Side-chain requirements for an antibody Fv against a DUF1844 domain-containing protein

A helical surface that mixes hydrocarbon with polar groups sets a binder two tasks at once: it must cover the nonpolar side chains closely while leaving acids and amides either hydrogen-bonded or in water. The site examined here, on a DUF1844 domain-containing protein from Actinomycetota, posed this problem, with phenylalanines, leucines, isoleucines and alanines lying among glutamates and glutamines. All structures and outcomes described below were computed, and the effects on binding might prove different if measured in the laboratory.

The target sequence, which may represent one domain of the protein, was: MSNTPDPENSRTNKTNEAGQEKLAELDRLRNEILSSSPEIVIANHCFGLFELAAIYLSDSPPRLRDATLAIDALAGLAGSIKGRLGEYELEILDGISQLRLAFVQMSTLSTETAKTD

The starting Fv was: VH: EVQLQESGPSLVKPSQTLSLTCSVTGDSISSGYWSWIRKFPGNKLEYMGYIYLEPISFYHPSLKSRISITRDTSKNQYYLQLNSVTTEDTATYYCASYRPEVWGAGTTVTVSS VL: DIVLTQSPATLSVTPGDSVSLSCRASQSVLNNLHWYQQKSHESPRLLIKYASTLHSGIPSRFSGSGSGTDFTLSINSVETEDFGMYFCQQDNPFISTFGGGTKLEIK

Residues were numbered sequentially along each chain rather than by an antibody convention, and those of the binder are marked VH or VL. In the starting model, VH CDR-H2 lay against target residues including Phe50, Ala54, Gln98 and Ala102. VL CDR-L3 met target Phe47 and Phe50, while VL CDR-L1 reached target Glu32 and Ser36. Each variant carried one substitution and was compared with the baseline, meaning the best design up to that point.

The VL F94V substitution, in CDR-L3, was predicted to be damaging. VL Phe94 had rested against target Phe47, Phe50, Glu91 and Ile92, and with valine the complex could not be modelled with confidence. A short, branched side chain probably could not span these residues, even though it remained hydrophobic.

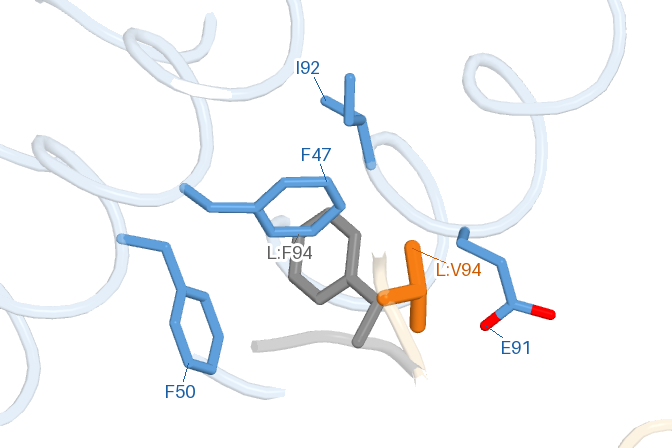
VL F94V is shown with the old side chain in gray, the new one in orange and target Phe47, Phe50, Glu91 and Ile92 in blue. Here and below, any dashes link polar atoms that lie close in one sampled model; the text counts only contacts that most of the models share.

In CDR-H2, VH Y52R was predicted to be damaging as well. The tyrosine had lain against target Ala54, whereas the arginine variant gave no reliable binding geometry. Although target Glu51 was nearby, a flexible, charged side chain may have been a poor replacement for a ring covering an alanine methyl group.

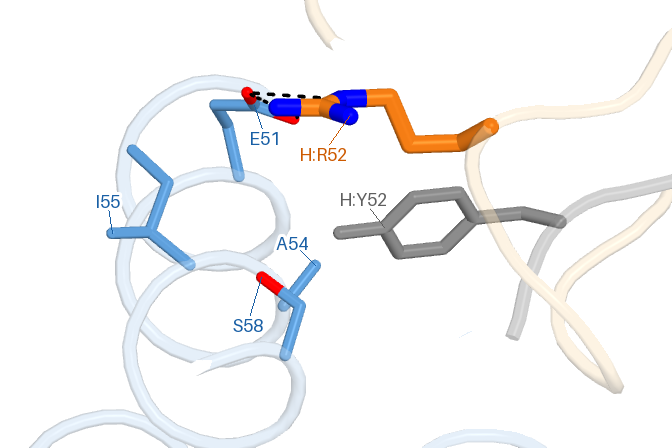
VH Y52R is shown with target Glu51, Ala54, Ile55 and Ser58.

VH I56L, further along the same loop, was predicted to be tolerated. Isoleucine had contacted target Phe50, Gln98 and Ala102, with a backbone hydrogen bond to Gln98, and leucine instead lay against Ala54, Gln98 and Leu99. VH Tyr33 gained a hydrogen bond to target Glu51, while VH Pro55 lost contact with target Leu101. The isomer appeared to trade one set of contacts for a comparable one, and it was not adopted.

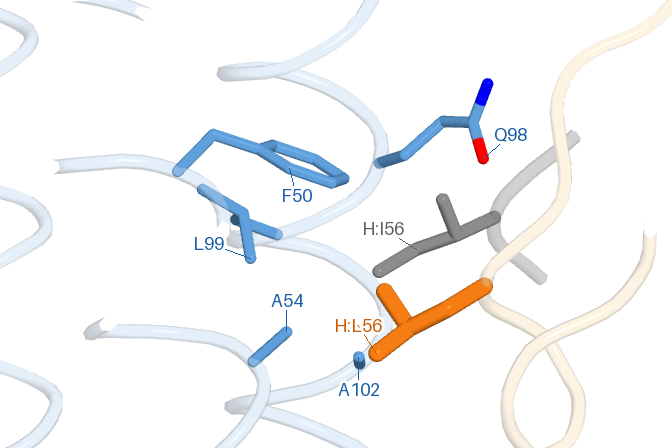
VH I56L appears among target Phe50, Ala54, Gln98, Leu99 and Ala102.

For VH R99K, in CDR-H3, the predicted effect was neutral, and the baseline stood. Arginine had only grazed target Glu51, and lysine made no consistent contact with the target, so little seemed to depend on which base occupied the position. VL Phe94 lost its contact with target Phe50 without an evident penalty.

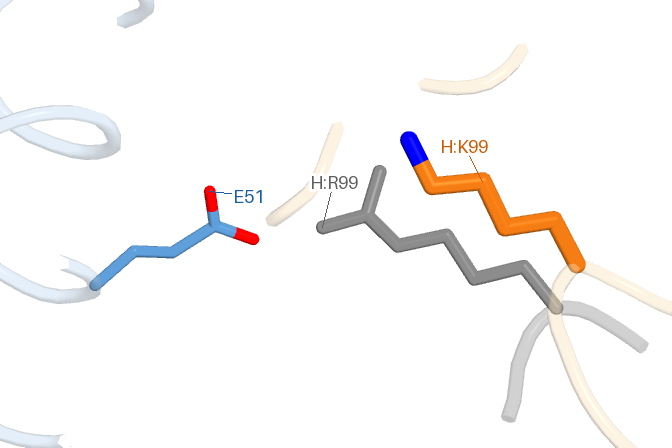
VH R99K is shown beside target Glu51.

The CDR-H2 substitution VH Y52G was predicted to be severely damaging. It removed the ring that had covered target Ala54, and no dependable model of the complex emerged. Glycine probably left a gap and loosened the loop, which would explain why it fared even worse against the baseline than arginine had.

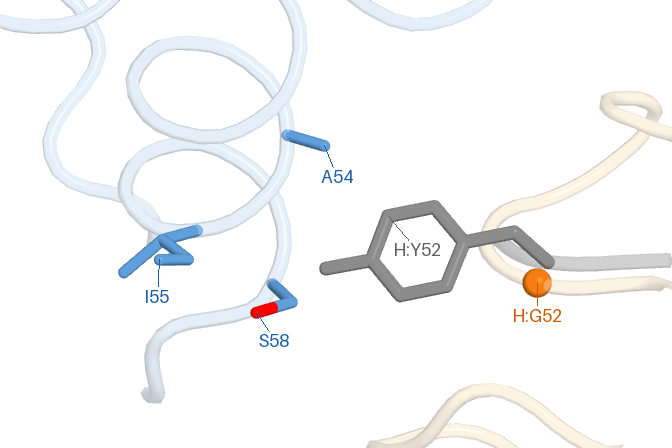
VH Y52G is shown with target Ala54, Ile55 and Ser58.

With VH I56Q, also in CDR-H2, the prediction was damaging. The isoleucine contacts with target Phe50, Gln98 and Ala102 gave way to an uncertain placement of the Fv. Since leucine had been tolerated, the likelier difficulty was polarity, as an amide is costly to remove from water and set among hydrocarbon groups.

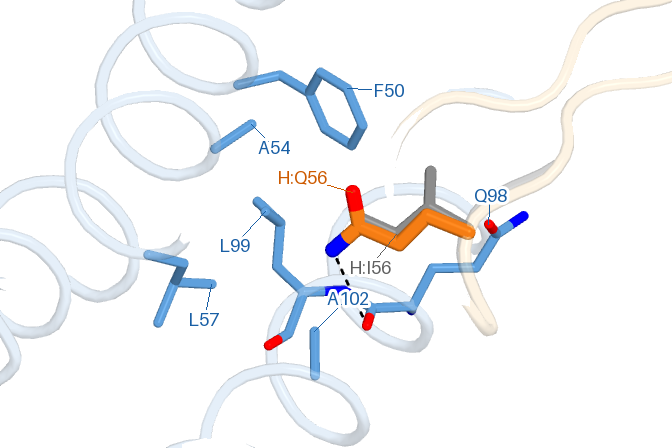
VH I56Q appears with target Phe50, Ala54, Leu57, Gln98, Leu99 and Ala102.

VL N92F, in CDR-L3, was predicted to be tolerated. Asparagine had made only glancing contact with target Tyr88, whereas phenylalanine settled against target Ile40 and Asn44, and VH Tyr33 gained a hydrogen bond to target Glu51. These added contacts brought no computed benefit, for reasons the structure did not reveal, and asparagine was retained.

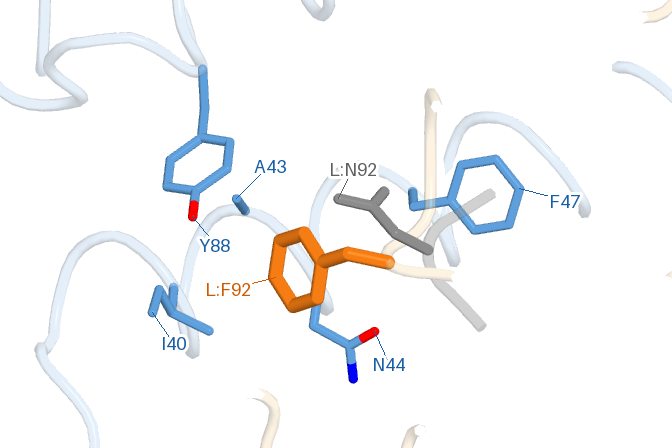
VL N92F is shown with target Ile40, Ala43, Asn44, Phe47 and Tyr88.

The VH P55N variant, in CDR-H2, was predicted to be neutral. Proline had rested on target Leu101 and Ala102, and asparagine instead formed a hydrogen bond to target Gln105. The polar interaction may have roughly repaid the lost nonpolar contact, and the starting design remained the baseline.

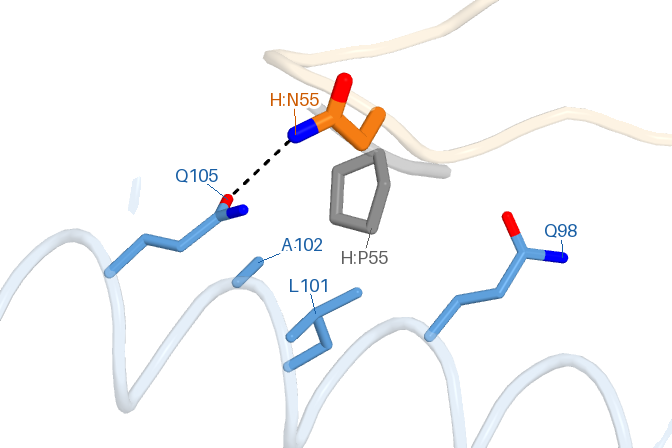
VH P55N is shown near target Gln98, Leu101, Ala102 and Gln105.

The CDR-H2 substitution VH Y52W was predicted to be advantageous, and this variant became the baseline. Where tyrosine had lain against target Ala54 alone, tryptophan extended across Phe50, Glu51 and Ala54. The other chain also gained, as VL Asn32 formed a hydrogen bond to target Asn44 and VL Pro93 reached target Phe50. Taken with the arginine and glycine results, this suggested that the position rewarded a broad, rigid aromatic face, with the indole covering more of the helix than the phenol could.

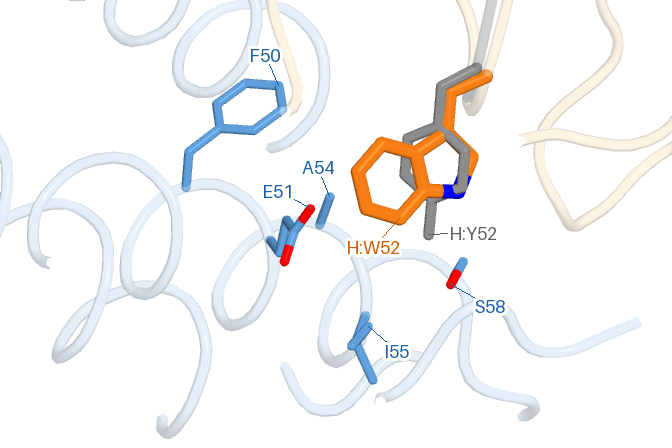
VH Y52W is shown with target Phe50, Glu51, Ala54, Ile55 and Ser58.

On this baseline, VL L30Y in CDR-L1 was predicted to be strongly damaging. Leucine had by then been in contact with target Glu32, Val41 and Asn44, and the tyrosine variant could not be positioned reliably. The space that accommodated a branched aliphatic group may have been unable to take a longer, rigid ring.

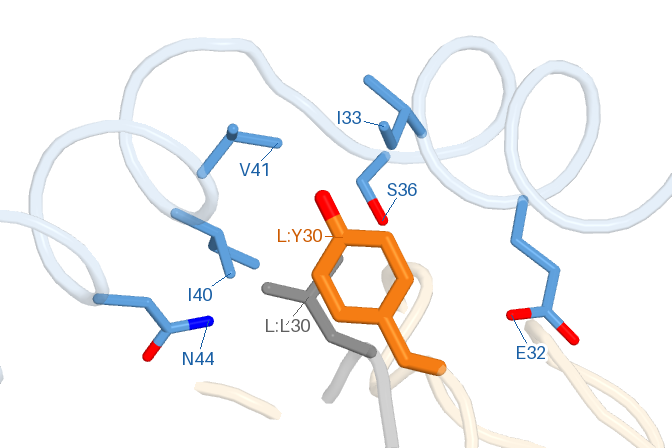
VL L30Y appears with target Glu32, Ile33, Ser36, Ile40, Val41 and Asn44.

VL P93K, in CDR-L3, had a damaging predicted effect. Proline had sat against target Phe47, Phe50 and Glu51, but lysine lay along Tyr88 and Glu91. VH Phe58 gained contact with target Gly95, and VL Phe94 gained a backbone hydrogen bond to target Glu91. However, VL Gln27, Asn92 and Phe94 lost their respective contacts with target Ile40, Phe47 and Ile92. The loop seemed to have given up its fit against the aromatic patch for a less useful arrangement.

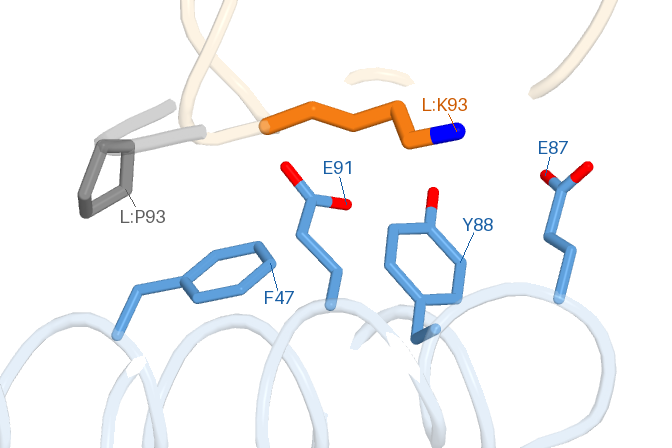
VL P93K is shown with target Phe47, Glu87, Tyr88 and Glu91, with the old binder superimposed on the new pose.

At the same position, VL P93Y was predicted to be damaging too. Like lysine, tyrosine left target Phe47, Phe50 and Glu51 for Tyr88 and Glu91. VL Asn92 gained a backbone hydrogen bond to target Asn44 but parted from Phe47, and the hydrogen bonds from VL Gln27 to target Glu87 and from VL Asn32 to target Asn44 disappeared. That two such different side chains behaved alike pointed to the loss of proline's shape as the likely cause.

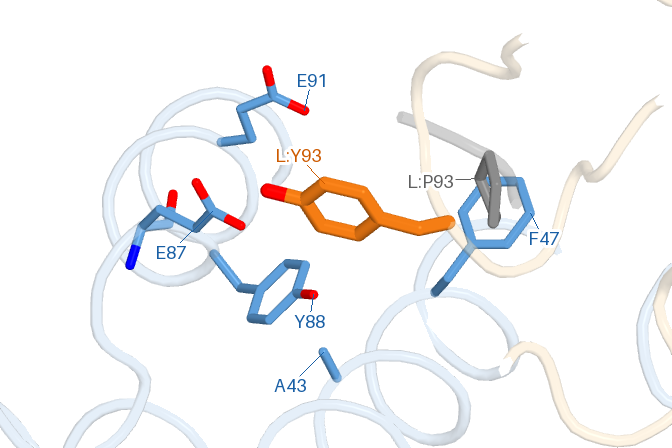
VL P93Y is shown with target Ala43, Phe47, Glu87, Tyr88 and Glu91, with the old binder overlaid on the new pose.

In CDR-H3, VH S97N was predicted to be advantageous and was carried forward, giving a baseline of VH Y52W+S97N. Neither serine nor asparagine held a persistent contact with the target, and the only difference noted elsewhere was that VL Gln27 no longer lay against target Ile40. The contacts therefore did not explain the gain, although an indirect effect on loop conformation was possible.

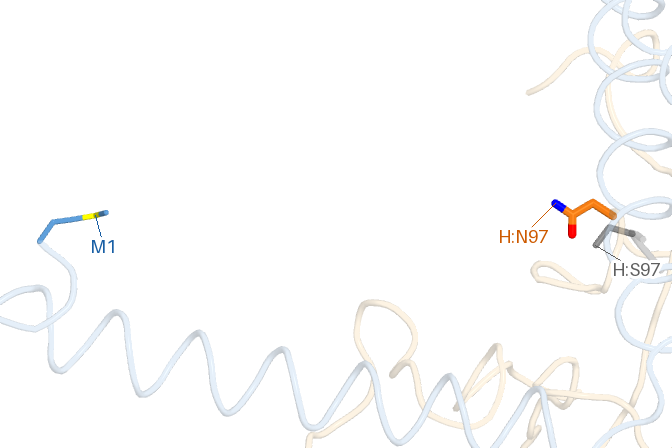
VH S97N is shown with target Met1.

The VL F94H substitution, in CDR-L3, was predicted to be severely damaging. Phenylalanine had still bridged target Phe47, Phe50, Glu91 and Ile92, and histidine yielded no trustworthy arrangement of the complex. Valine had kept hydrophobicity without the ring, and histidine kept a ring that was smaller and more polar, so the position appeared to need both size and nonpolar character.

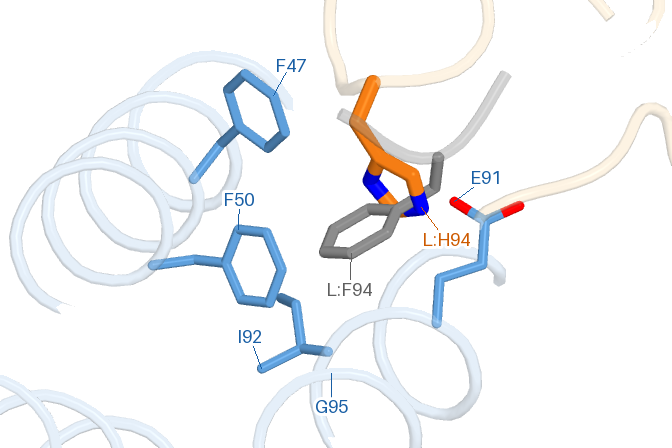
VL F94H appears among target Phe47, Phe50, Glu91, Ile92 and Gly95.

For the adjacent substitution VL P93G, the prediction was damaging. In place of proline's contacts with target Phe47, Phe50 and Glu51, glycine merely brushed Phe47. VH Ile56 gained contact with target Phe50, but VH Phe58 lost target Gln98, VL Asn92 lost target Phe47 and VL Phe94 lost target Ile92. Excess bulk thus could not account for every result at this position, and proline probably supplied both a compact contact surface and a restrained backbone.

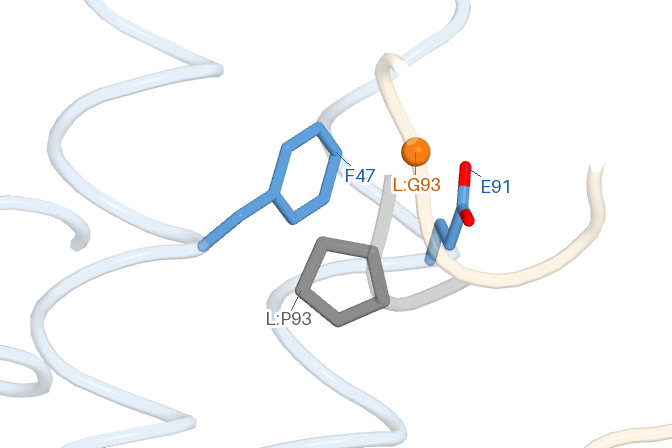
VL P93G is shown with target Phe47 and Glu91, with the old binder superimposed on the new pose.

VH P55A, in CDR-H2, was predicted to be advantageous and was retained. Alanine rested on target Leu101 and Ala102, as proline had. Nearby, VH Leu53 exchanged target Met106 for Ser58, and VH Ile56 lost a contact with target Leu99. These shifts offered no clear explanation, but alanine may have let the loop relax while preserving the nonpolar contact that asparagine, tested on an earlier baseline, had given up.

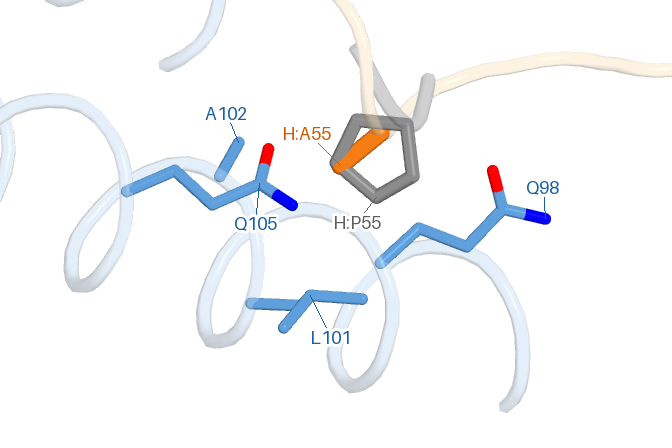
VH P55A is shown near target Gln98, Leu101, Ala102 and Gln105.

The best design overall was VH Y52W+S97N+P55A with an unchanged VL. Its interface was modelled with confidence, and the combination was predicted to be highly advantageous relative to the starting Fv.

Its sequence was: VH: EVQLQESGPSLVKPSQTLSLTCSVTGDSISSGYWSWIRKFPGNKLEYMGYIWLEAISFYHPSLKSRISITRDTSKNQYYLQLNSVTTEDTATYYCANYRPEVWGAGTTVTVSS VL: DIVLTQSPATLSVTPGDSVSLSCRASQSVLNNLHWYQQKSHESPRLLIKYASTLHSGIPSRFSGSGSGTDFTLSINSVETEDFGMYFCQQDNPFISTFGGGTKLEIK

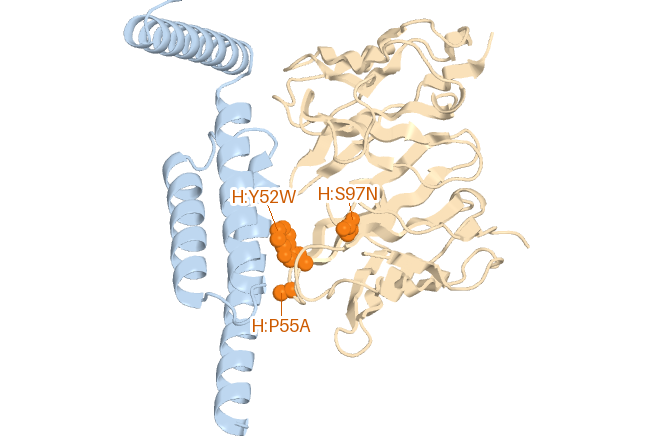
The whole final complex is shown with the target in pale blue, the binder in pale orange and the side chains of VH Y52W+S97N+P55A as orange spheres.

Taken together, the predictions favored a binder that covered target Phe47, Phe50 and Ala54 with closely fitting rings. VH position 52 was best served by tryptophan, which in the final model lay across target Phe50, Glu51, Ala54 and Ile55 and formed a hydrogen bond to Ser58. VL position 94 called for a large nonpolar ring, and VL position 93 for proline. Around this centre, the predictions favored aliphatic side chains: alanine at VH 55 against target Leu101 and Ala102, isoleucine or leucine at VH 56, and leucine at VL 30 against target Ile40, Val41 and Asn44. Asparagine was preferred to serine at VH 97 despite making no stable contact. VH Leu53 and Phe58 added further packing, and VH Ser57 and VL Gln27, Ser28 and Asn32 formed hydrogen bonds to target Gln98, Glu87, Ser36 and Asn44 respectively, although none of these positions was varied.

The predictions disfavored removing the ring at VH 52, a smaller or more polar residue at VL 94, replacing VL Pro93, an amide at VH 56 and a bulky aromatic at VL 30. VH 99 and VL 92 each accepted the one substitution tried. Added aromatic bulk was thus no general route to better predicted binding, and among the positions tested it helped only at VH 52.